The target is a DNA-binding transcriptional regulator of the ArsR family, from Alphaproteobacteria.

Target sequence: MTQDDLLKLQDKARNASTLLKAMSNEYRLLILCQLLGQERSVGELERVVGLSQSALSQHLARLRRDDLVRTRRVAQTIFYSLKGEEVASVLGTLYDIYCAPAASDAQDGTRDGTQDGTQDGTQDGTAPGARLEAGASVA

Starting nanobody binder, numbered sequentially along the chain: QVQLVESGGALVQPGGSLRLSCAASGFTGRMSIMRWYRQAPGKEREWVAGMLSKGNYRSYEDSVKGRFTISRDDARNTVYLQMNSLKPEDTAVYYCNVESRGNYWGQGTQVTVSS

Predicted complex (target, then binder):
Amino acid sequence: MTQDDLLKLQDKARNASTLLKAMSNEYRLLILCQLLGQERSVGELERVVGLSQSALSQHLARLRRDDLVRTRRVAQTIFYSLKGEEVASVLGTLYDIYCAPAASDAQDGTRDGTQDGTQDGTQDGTAPGARLEAGASVA
Amino acid sequence: QVQLVESGGALVQPGGSLRLSCAASGFTGRMSIMRWYRQAPGKEREWVAGMLSKGNYRSYEDSVKGRFTISRDDARNTVYLQMNSLKPEDTAVYYCNVESRGNYWGQGTQVTVSS
């Protein structure tokens, strides 16, 4: 391993550590989960996560500082969304482990897994994360 | 250099269907989060639907749930929005947005729902 290769590995480890530390808080992880595939205003996040405005602001500031979220200002409203391949990939994996229907996603009345016949993850918007998709599309 | 090109916008009658496509090119990373937005006349651009490339997560804004379906074709690097049971309120310019190594927008495609 060249000296150059070692320095690159150390940089990668630092970036990964920063990502993991930012995600390791229960509330920050919940906020990030609320941004899966969607964009939410601060008001929406406050309602869904159940934090005071001041506590939410501190967590959002940490997520911005660590480059896990983007903002988009529309008039007087600020919207948040996930930033980067890394956070999306980790969150997708965590979603599959903890939130996707386990072996029982076939329990919605017909086990045969005929969710819509074609595959896009669901006609249904279901295949998975079953009723979670329904909840996610509320906002 | 990354480009997103939407297509499929048209004039349709209420109750009709359209499928929008967003063809992506020039990506060196993969598309990690794919989203559709729309901007109706005189309104601000709003999020409509989104999906992750990993996992089976999809989400929809409440007014389109059950009528719109986001999907993708990995081989073609294309994101789709199937829009059924269209209403006049769905009239807007529809924009594709993709998160990869950066955040990218397409130029938009016009959908008009009018009798």

All structures and outcomes here come from computer prediction, not measurement, and real binding may differ.

Q: Is N103L, in the binder's CDR3, an upgrade over the starting design for binding?

A: No, it is predicted to be a sideways move. Both asparagine and leucine rest against target R70, so this contact does not appear to need a polar side chain. The binder shifts and its S59 gains a hydrogen bond to the backbone of target L36, with no net benefit. The starting design remains the parent, the best design so far, on which each step builds.

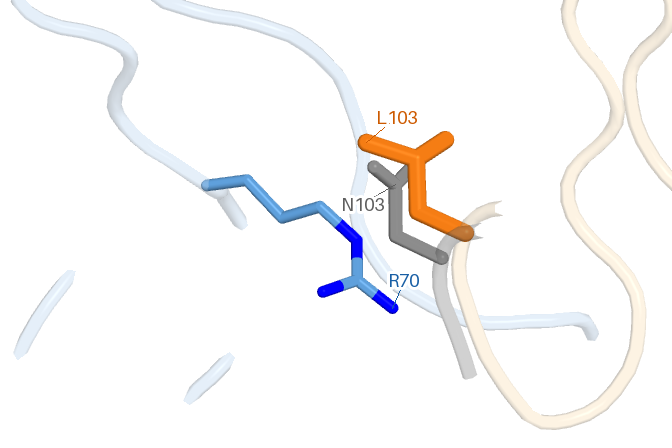
N103L beside target R70, with the old side chain in gray, the new one in orange and the target in blue. Only one of the repeated predictions is pictured each time, with dashes for its possible hydrogen bonds; the text counts only contacts that most of the models share.

Q: Can you tell me whether I33R, in CDR1, improves or worsens binding to the target?

A: It worsens predicted binding severely. I33 lies against target L82 and A88, and with arginine the binder can no longer be placed with confidence. A long, charged side chain is probably hard to accommodate on this nonpolar patch. I33 stays.

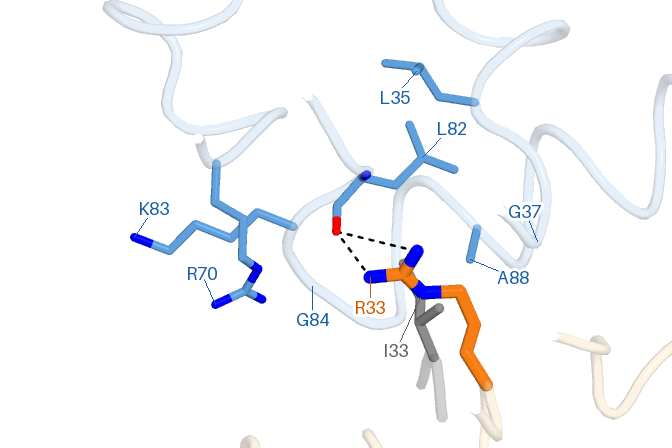
I33R with nearby target residues, including L82, K83, G84 and A88.

Q: Could L52M, in CDR2, weaken the interaction with the target?

A: Unlikely; it is predicted to strengthen it. L52 touches only target L36, while methionine also reaches G37, L82 and A88. Its longer, flexible chain seems to fit this hydrophobic surface more fully. The binder also resettles, which may contribute: its S59 meets target Q38 and hydrogen-bonds to the G37 backbone, and its R101 forms a salt bridge with target E85. The L52M design becomes the parent.

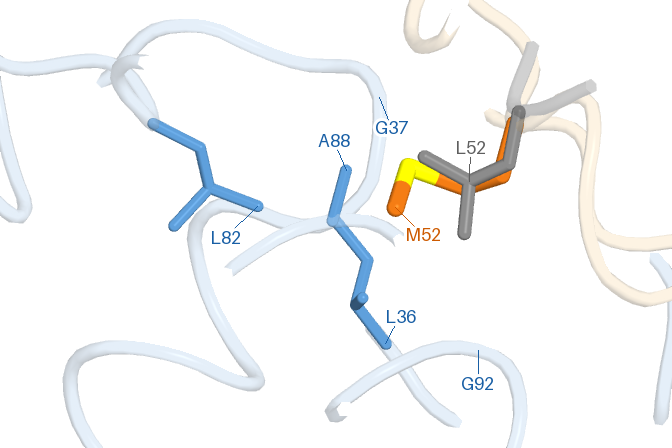
L52M among target L36, G37, L82, A88 and G92.

Q: I'm thinking about Y57I in the binder's CDR2. Worth it?

A: Probably, yes. A gain in binding is predicted. Isoleucine sits against target L36 and Y95, just as tyrosine does, and the shifted binder loses the hydrogen bond from its W47 to the backbone of target G37. These contacts do not explain the gain, though a compact aliphatic group may fit more comfortably than a ring. Y57I joins L52M in the parent.

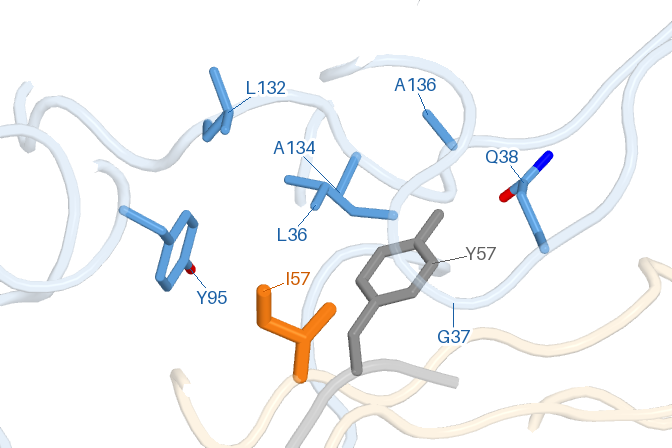
Y57I with nearby target residues, including L36, G37, Q38 and Y95.

Q: If you have time, could you check whether E99R, in CDR3, gives the target a stronger partner than the parent?

A: No, a much weaker one is predicted. E99 forms a salt bridge with target R70, lies against K83 and G84, and hydrogen-bonds to the G84 backbone. With arginine, no reliable binding arrangement emerges. Reversing the charge beside R70 and K83 likely turns attraction into repulsion. E99 is kept.

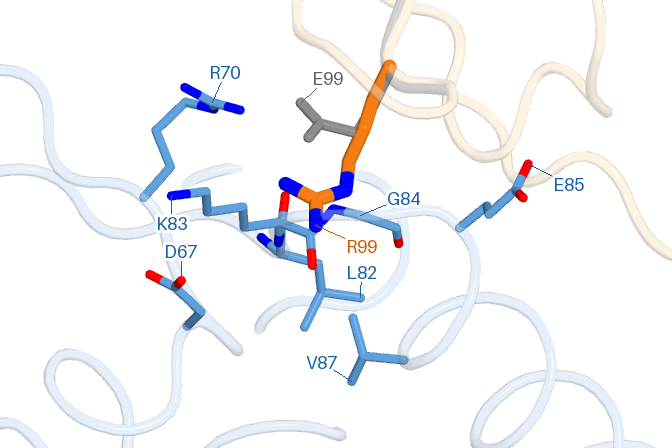
E99R laid onto the parent's pose, near target residues including R70, K83, G84 and E85.

Q: Is S59Y, in CDR2, an upgrade over the parent for binding?

A: No, it is a large predicted downgrade. In the current parent, S59 hydrogen-bonds to the backbone of target L36 and touches Q38. Tyrosine keeps both interactions and adds packing on L36 and G37, while binder R58 gains a hydrogen bond to the backbone of target Q115. The extra contacts do not account for the loss; the bulky ring may push the binder into a poorer position. The change is dropped.

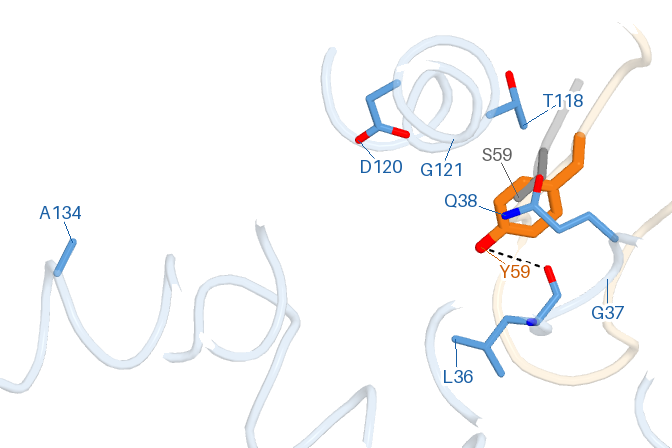
S59Y with nearby target residues, including L36, G37 and Q38.

Q: Can you tell me whether S59L improves or worsens binding?

A: It worsens it greatly, according to the prediction. Leucine touches target G37 but gives up serine's hydrogen bond to L36 and its contact with Q38. Since tyrosine keeps such a bond and also fares badly, size is the more plausible shared problem. S59 stays.

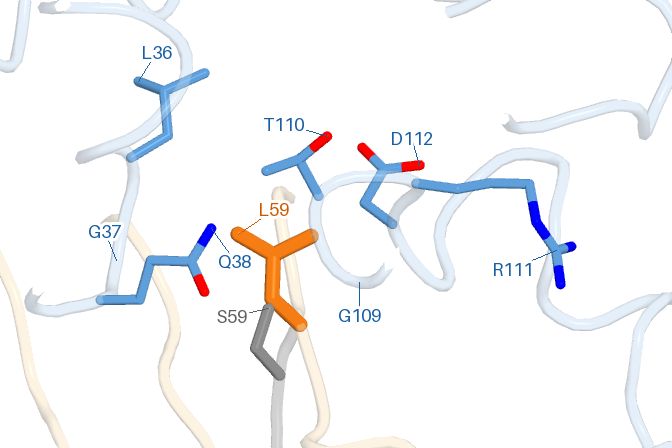
S59L with nearby target residues, including L36, G37 and Q38.

Q: Could R35Y, in CDR1, weaken the interaction with the target?

A: Unlikely; a stronger interaction is expected. R35 hydrogen-bonds to the backbone of target L82. Tyrosine gives up that bond and, as the binder adjusts, settles against target G37 and Q38. A flat ring may cover the exposed backbone at this glycine well, and it avoids the cost of burying a charge. The parent now carries R35Y, L52M and Y57I.

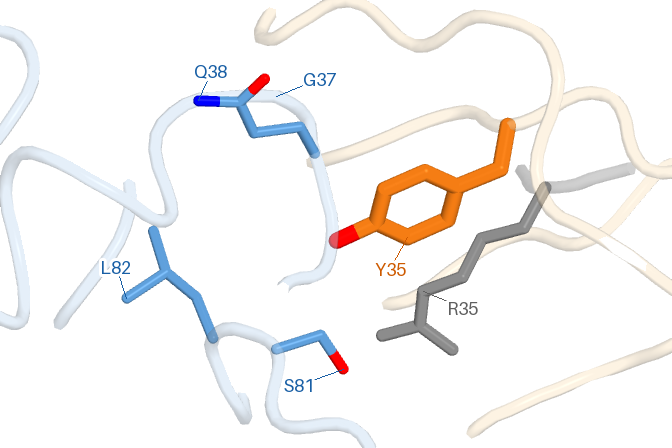
R35Y beside target G37, Q38, S81 and L82.

Q: I'm thinking about S32A in CDR1. Worth it?

A: Not for binding; no real change is expected. Alanine touches target E85 as serine does, suggesting that the hydroxyl adds little. A new hydrogen bond from the backbone of binder R30 to target E85 brings no clear advantage, and the parent is unchanged.

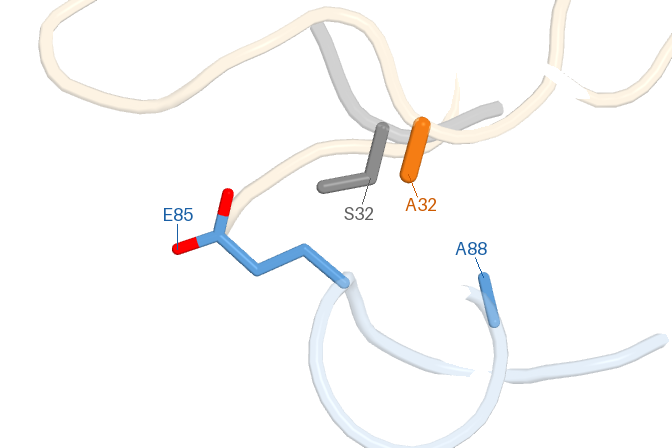
S32A beside target E85 and A88.

Q: Could you check whether R30Y, also in CDR1, gives the target a stronger partner than the parent?

A: No, an equivalent one is predicted. R30 hydrogen-bonds to target S89, whereas tyrosine only grazes E85. That bond therefore seems dispensable, as polar contacts that compete with water often are. The parent keeps R30.

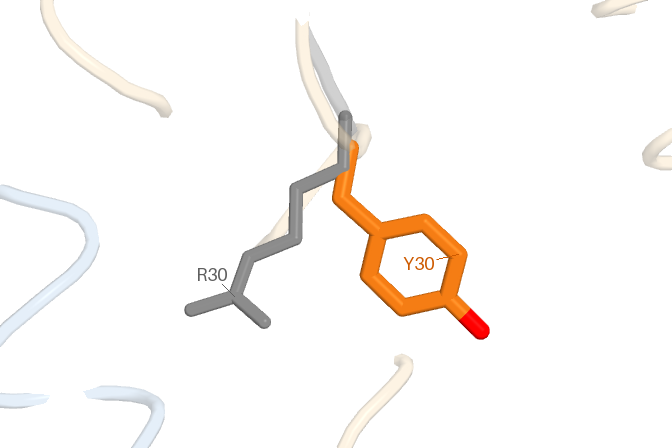
R30Y with the parent laid onto the new pose, and no target residue near enough to draw.

Q: Is Y104T, in CDR3, an upgrade over the parent for binding?

A: No, it is a predicted downgrade. Neither side chain holds a steady contact with the target, so the effect looks indirect. The binder moves around target R70: its N103 loses contact there, while its Y35 packs against R70 and its N97 hydrogen-bonds to it. Tyrosine may help support the shape of CDR3, and it is retained.

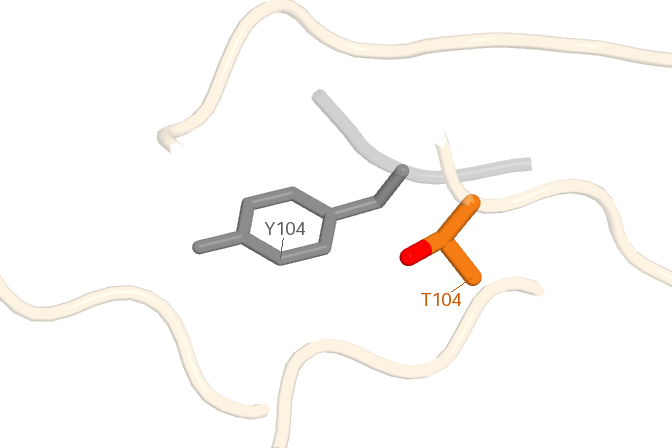
Y104T with the parent laid onto the new pose, and no target residue close enough to show.

Q: Can you tell me whether K54D, in CDR2, improves or worsens binding?

A: It worsens it in the prediction. K54 lies along target S89, G92 and T93 on a helix. The shorter aspartate loses those contacts and puts a negative charge near target D96, which probably repels it. Binder M52 also slips off target L82. K54 stays.

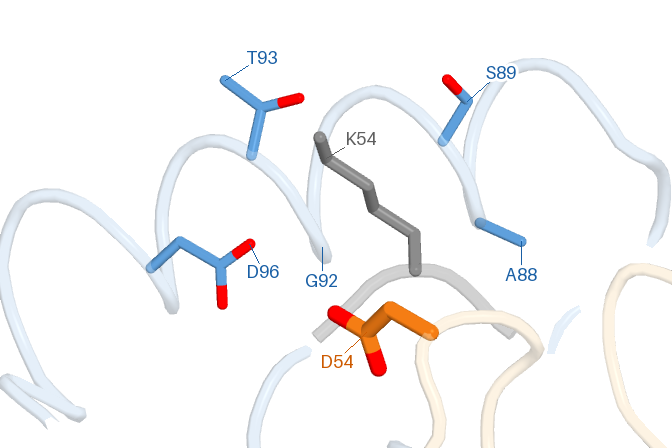
K54D beside target A88, S89, G92, T93 and D96.

Q: Could R58L, in CDR2, weaken the interaction with the target?

A: Unlikely; predicted binding stays similar. R58 only brushes target D124 and T126, and leucine only brushes L132. These residues belong to the target's glycine-rich tail, which is probably too mobile to offer much grip. The change is not adopted.

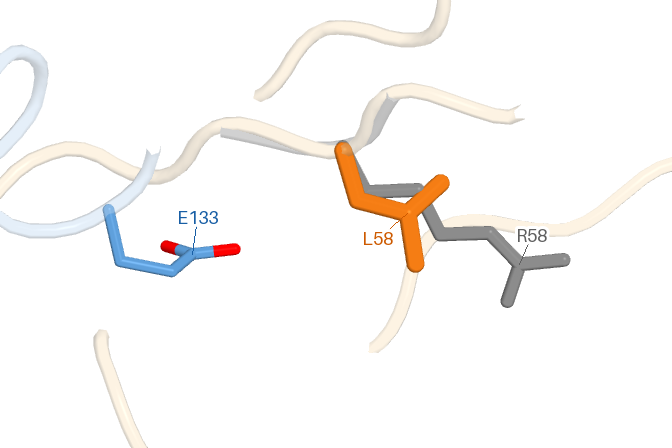
R58L with the parent laid onto the new pose, near target E133.

Q: I'm thinking about R101L in CDR3. Worth it?

A: Not for binding, which is expected to hold steady. R101 both lies against target E85 and forms a salt bridge with it, while leucine keeps only the packing. This charge pair appears optional, perhaps because water weakens it. R101 remains in the parent.

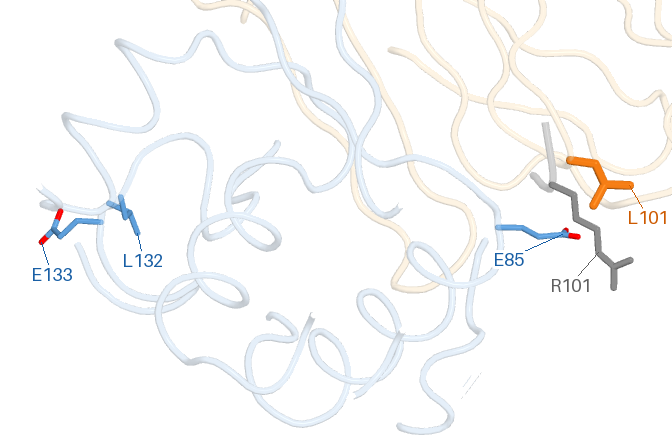
R101L beside target E85, L132 and E133.

Q: If you have time, could you check whether G29F, in CDR1, gives the target a stronger partner than the parent?

A: No, a far weaker one is predicted. Neither residue makes a lasting target contact, yet the interface rearranges. Binder S32 leaves target E85, binder K54 leaves T93, and binder E99 loses its hydrogen bond to the G84 backbone. New contacts from binder N97 and E99 to target R70, and from binder S100 to E85, do not compensate. Glycine may allow a loop shape that phenylalanine cannot adopt. G29 is kept.

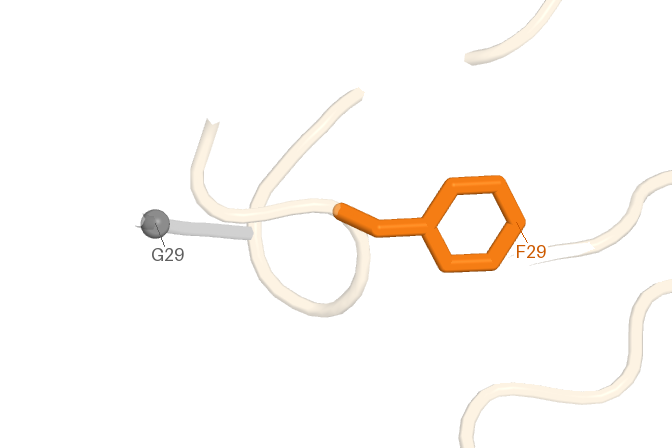
G29F with the parent laid onto the new pose, and no target residue within drawing range.

Q: Is Y104W, in CDR3, an upgrade over the parent for binding?

A: No, the prediction is a sideways move. Like tyrosine, tryptophan has no stable contact with the target. Although the binder shifts, another large ring seems able to fill whatever supporting role tyrosine has. The parent stands.

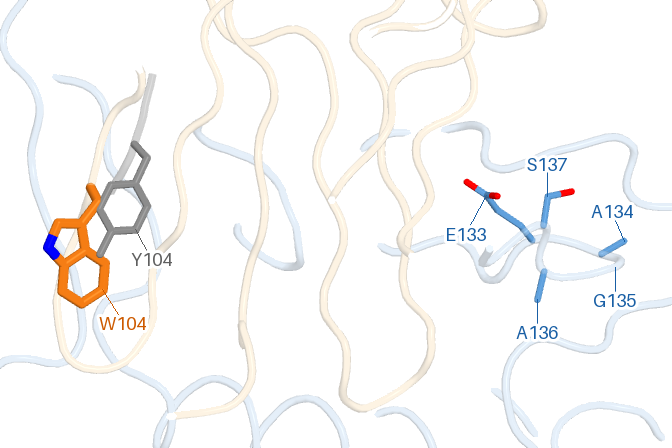
Y104W near target E133, A134, G135, A136 and S137.

Q: Can you tell me whether Y104M improves or worsens binding?

A: Neither; it looks neutral in the prediction. Methionine also makes no consistent target contact. Its success in matching tyrosine suggests that a ring is unnecessary, provided the side chain is sizeable and fairly hydrophobic. Y104 stays.

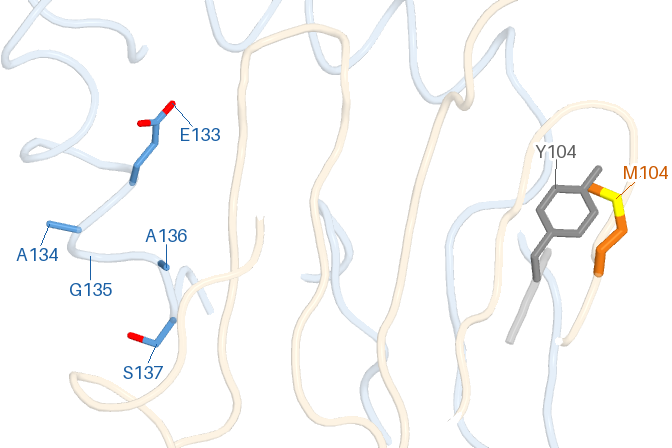
Y104M near the target stretch from E133 to S137.

Q: Could Y104G weaken the interaction with the target?

A: Yes, it is predicted to weaken it. Glycine has no steady target contact either, but as with threonine, binder N103 leaves target R70 and binder N97 hydrogen-bonds to it. Both small residues cause this rearrangement while tryptophan and methionine do not, which suggests that bulk here helps position CDR3. The change is discarded.

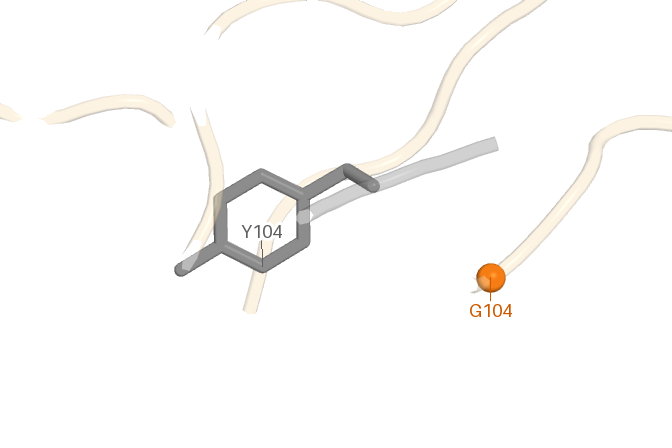
Y104G with the parent laid onto the new pose, and no target residue near enough to appear.

The best design overall carries R35Y, L52M and Y57I. It is predicted to bind far better than the starting design, and its interface is modelled with confidence.

Final sequence: QVQLVESGGALVQPGGSLRLSCAASGFTGRMSIMYWYRQAPGKEREWVAGMMSKGNIRSYEDSVKGRFTISRDDARNTVYLQMNSLKPEDTAVYYCNVESRGNYWGQGTQVTVSS

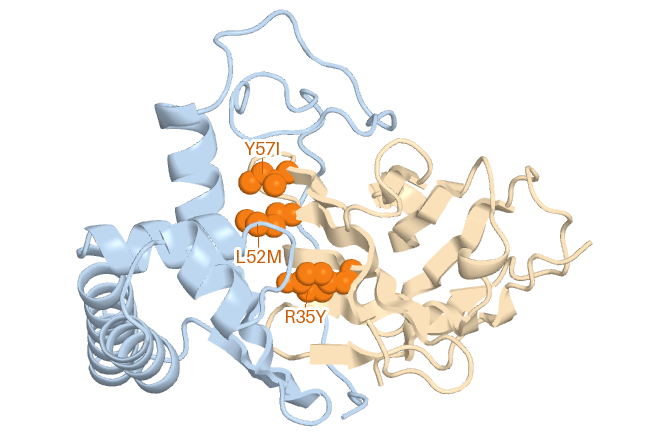
The whole final complex, with the target in pale blue, the binder in pale orange and the side chains that differ from the start as orange spheres.

For this target, the predictions favor a closely fitted hydrophobic center. Binder I33 and M52 cover target L82 and A88, M52 extends to L36 and G37, and binder I57 meets L36 and Y95. An aromatic ring at binder position 35 suits target G37 and Q38, while position 59 does best as a small serine bonded to the L36 backbone. Framework residues Y37, E44, R45 and W47 add contacts across target Q38, E39, R72 and V74, though no step tests them.

Charge appears to matter at particular sites. The predictions favor an acid at binder position 99, facing target R70 and K83, and lysine over aspartate at 54, near target D96. They also favor keeping glycine at binder position 29 and a large side chain at 104, probably for loop shape, while positions 30, 32, 58, 101 and 103 each tolerate the replacement tried. They argue against arginine at 33 or 99, bulk at 29 or 59, an acid at 54 and a small residue at 104.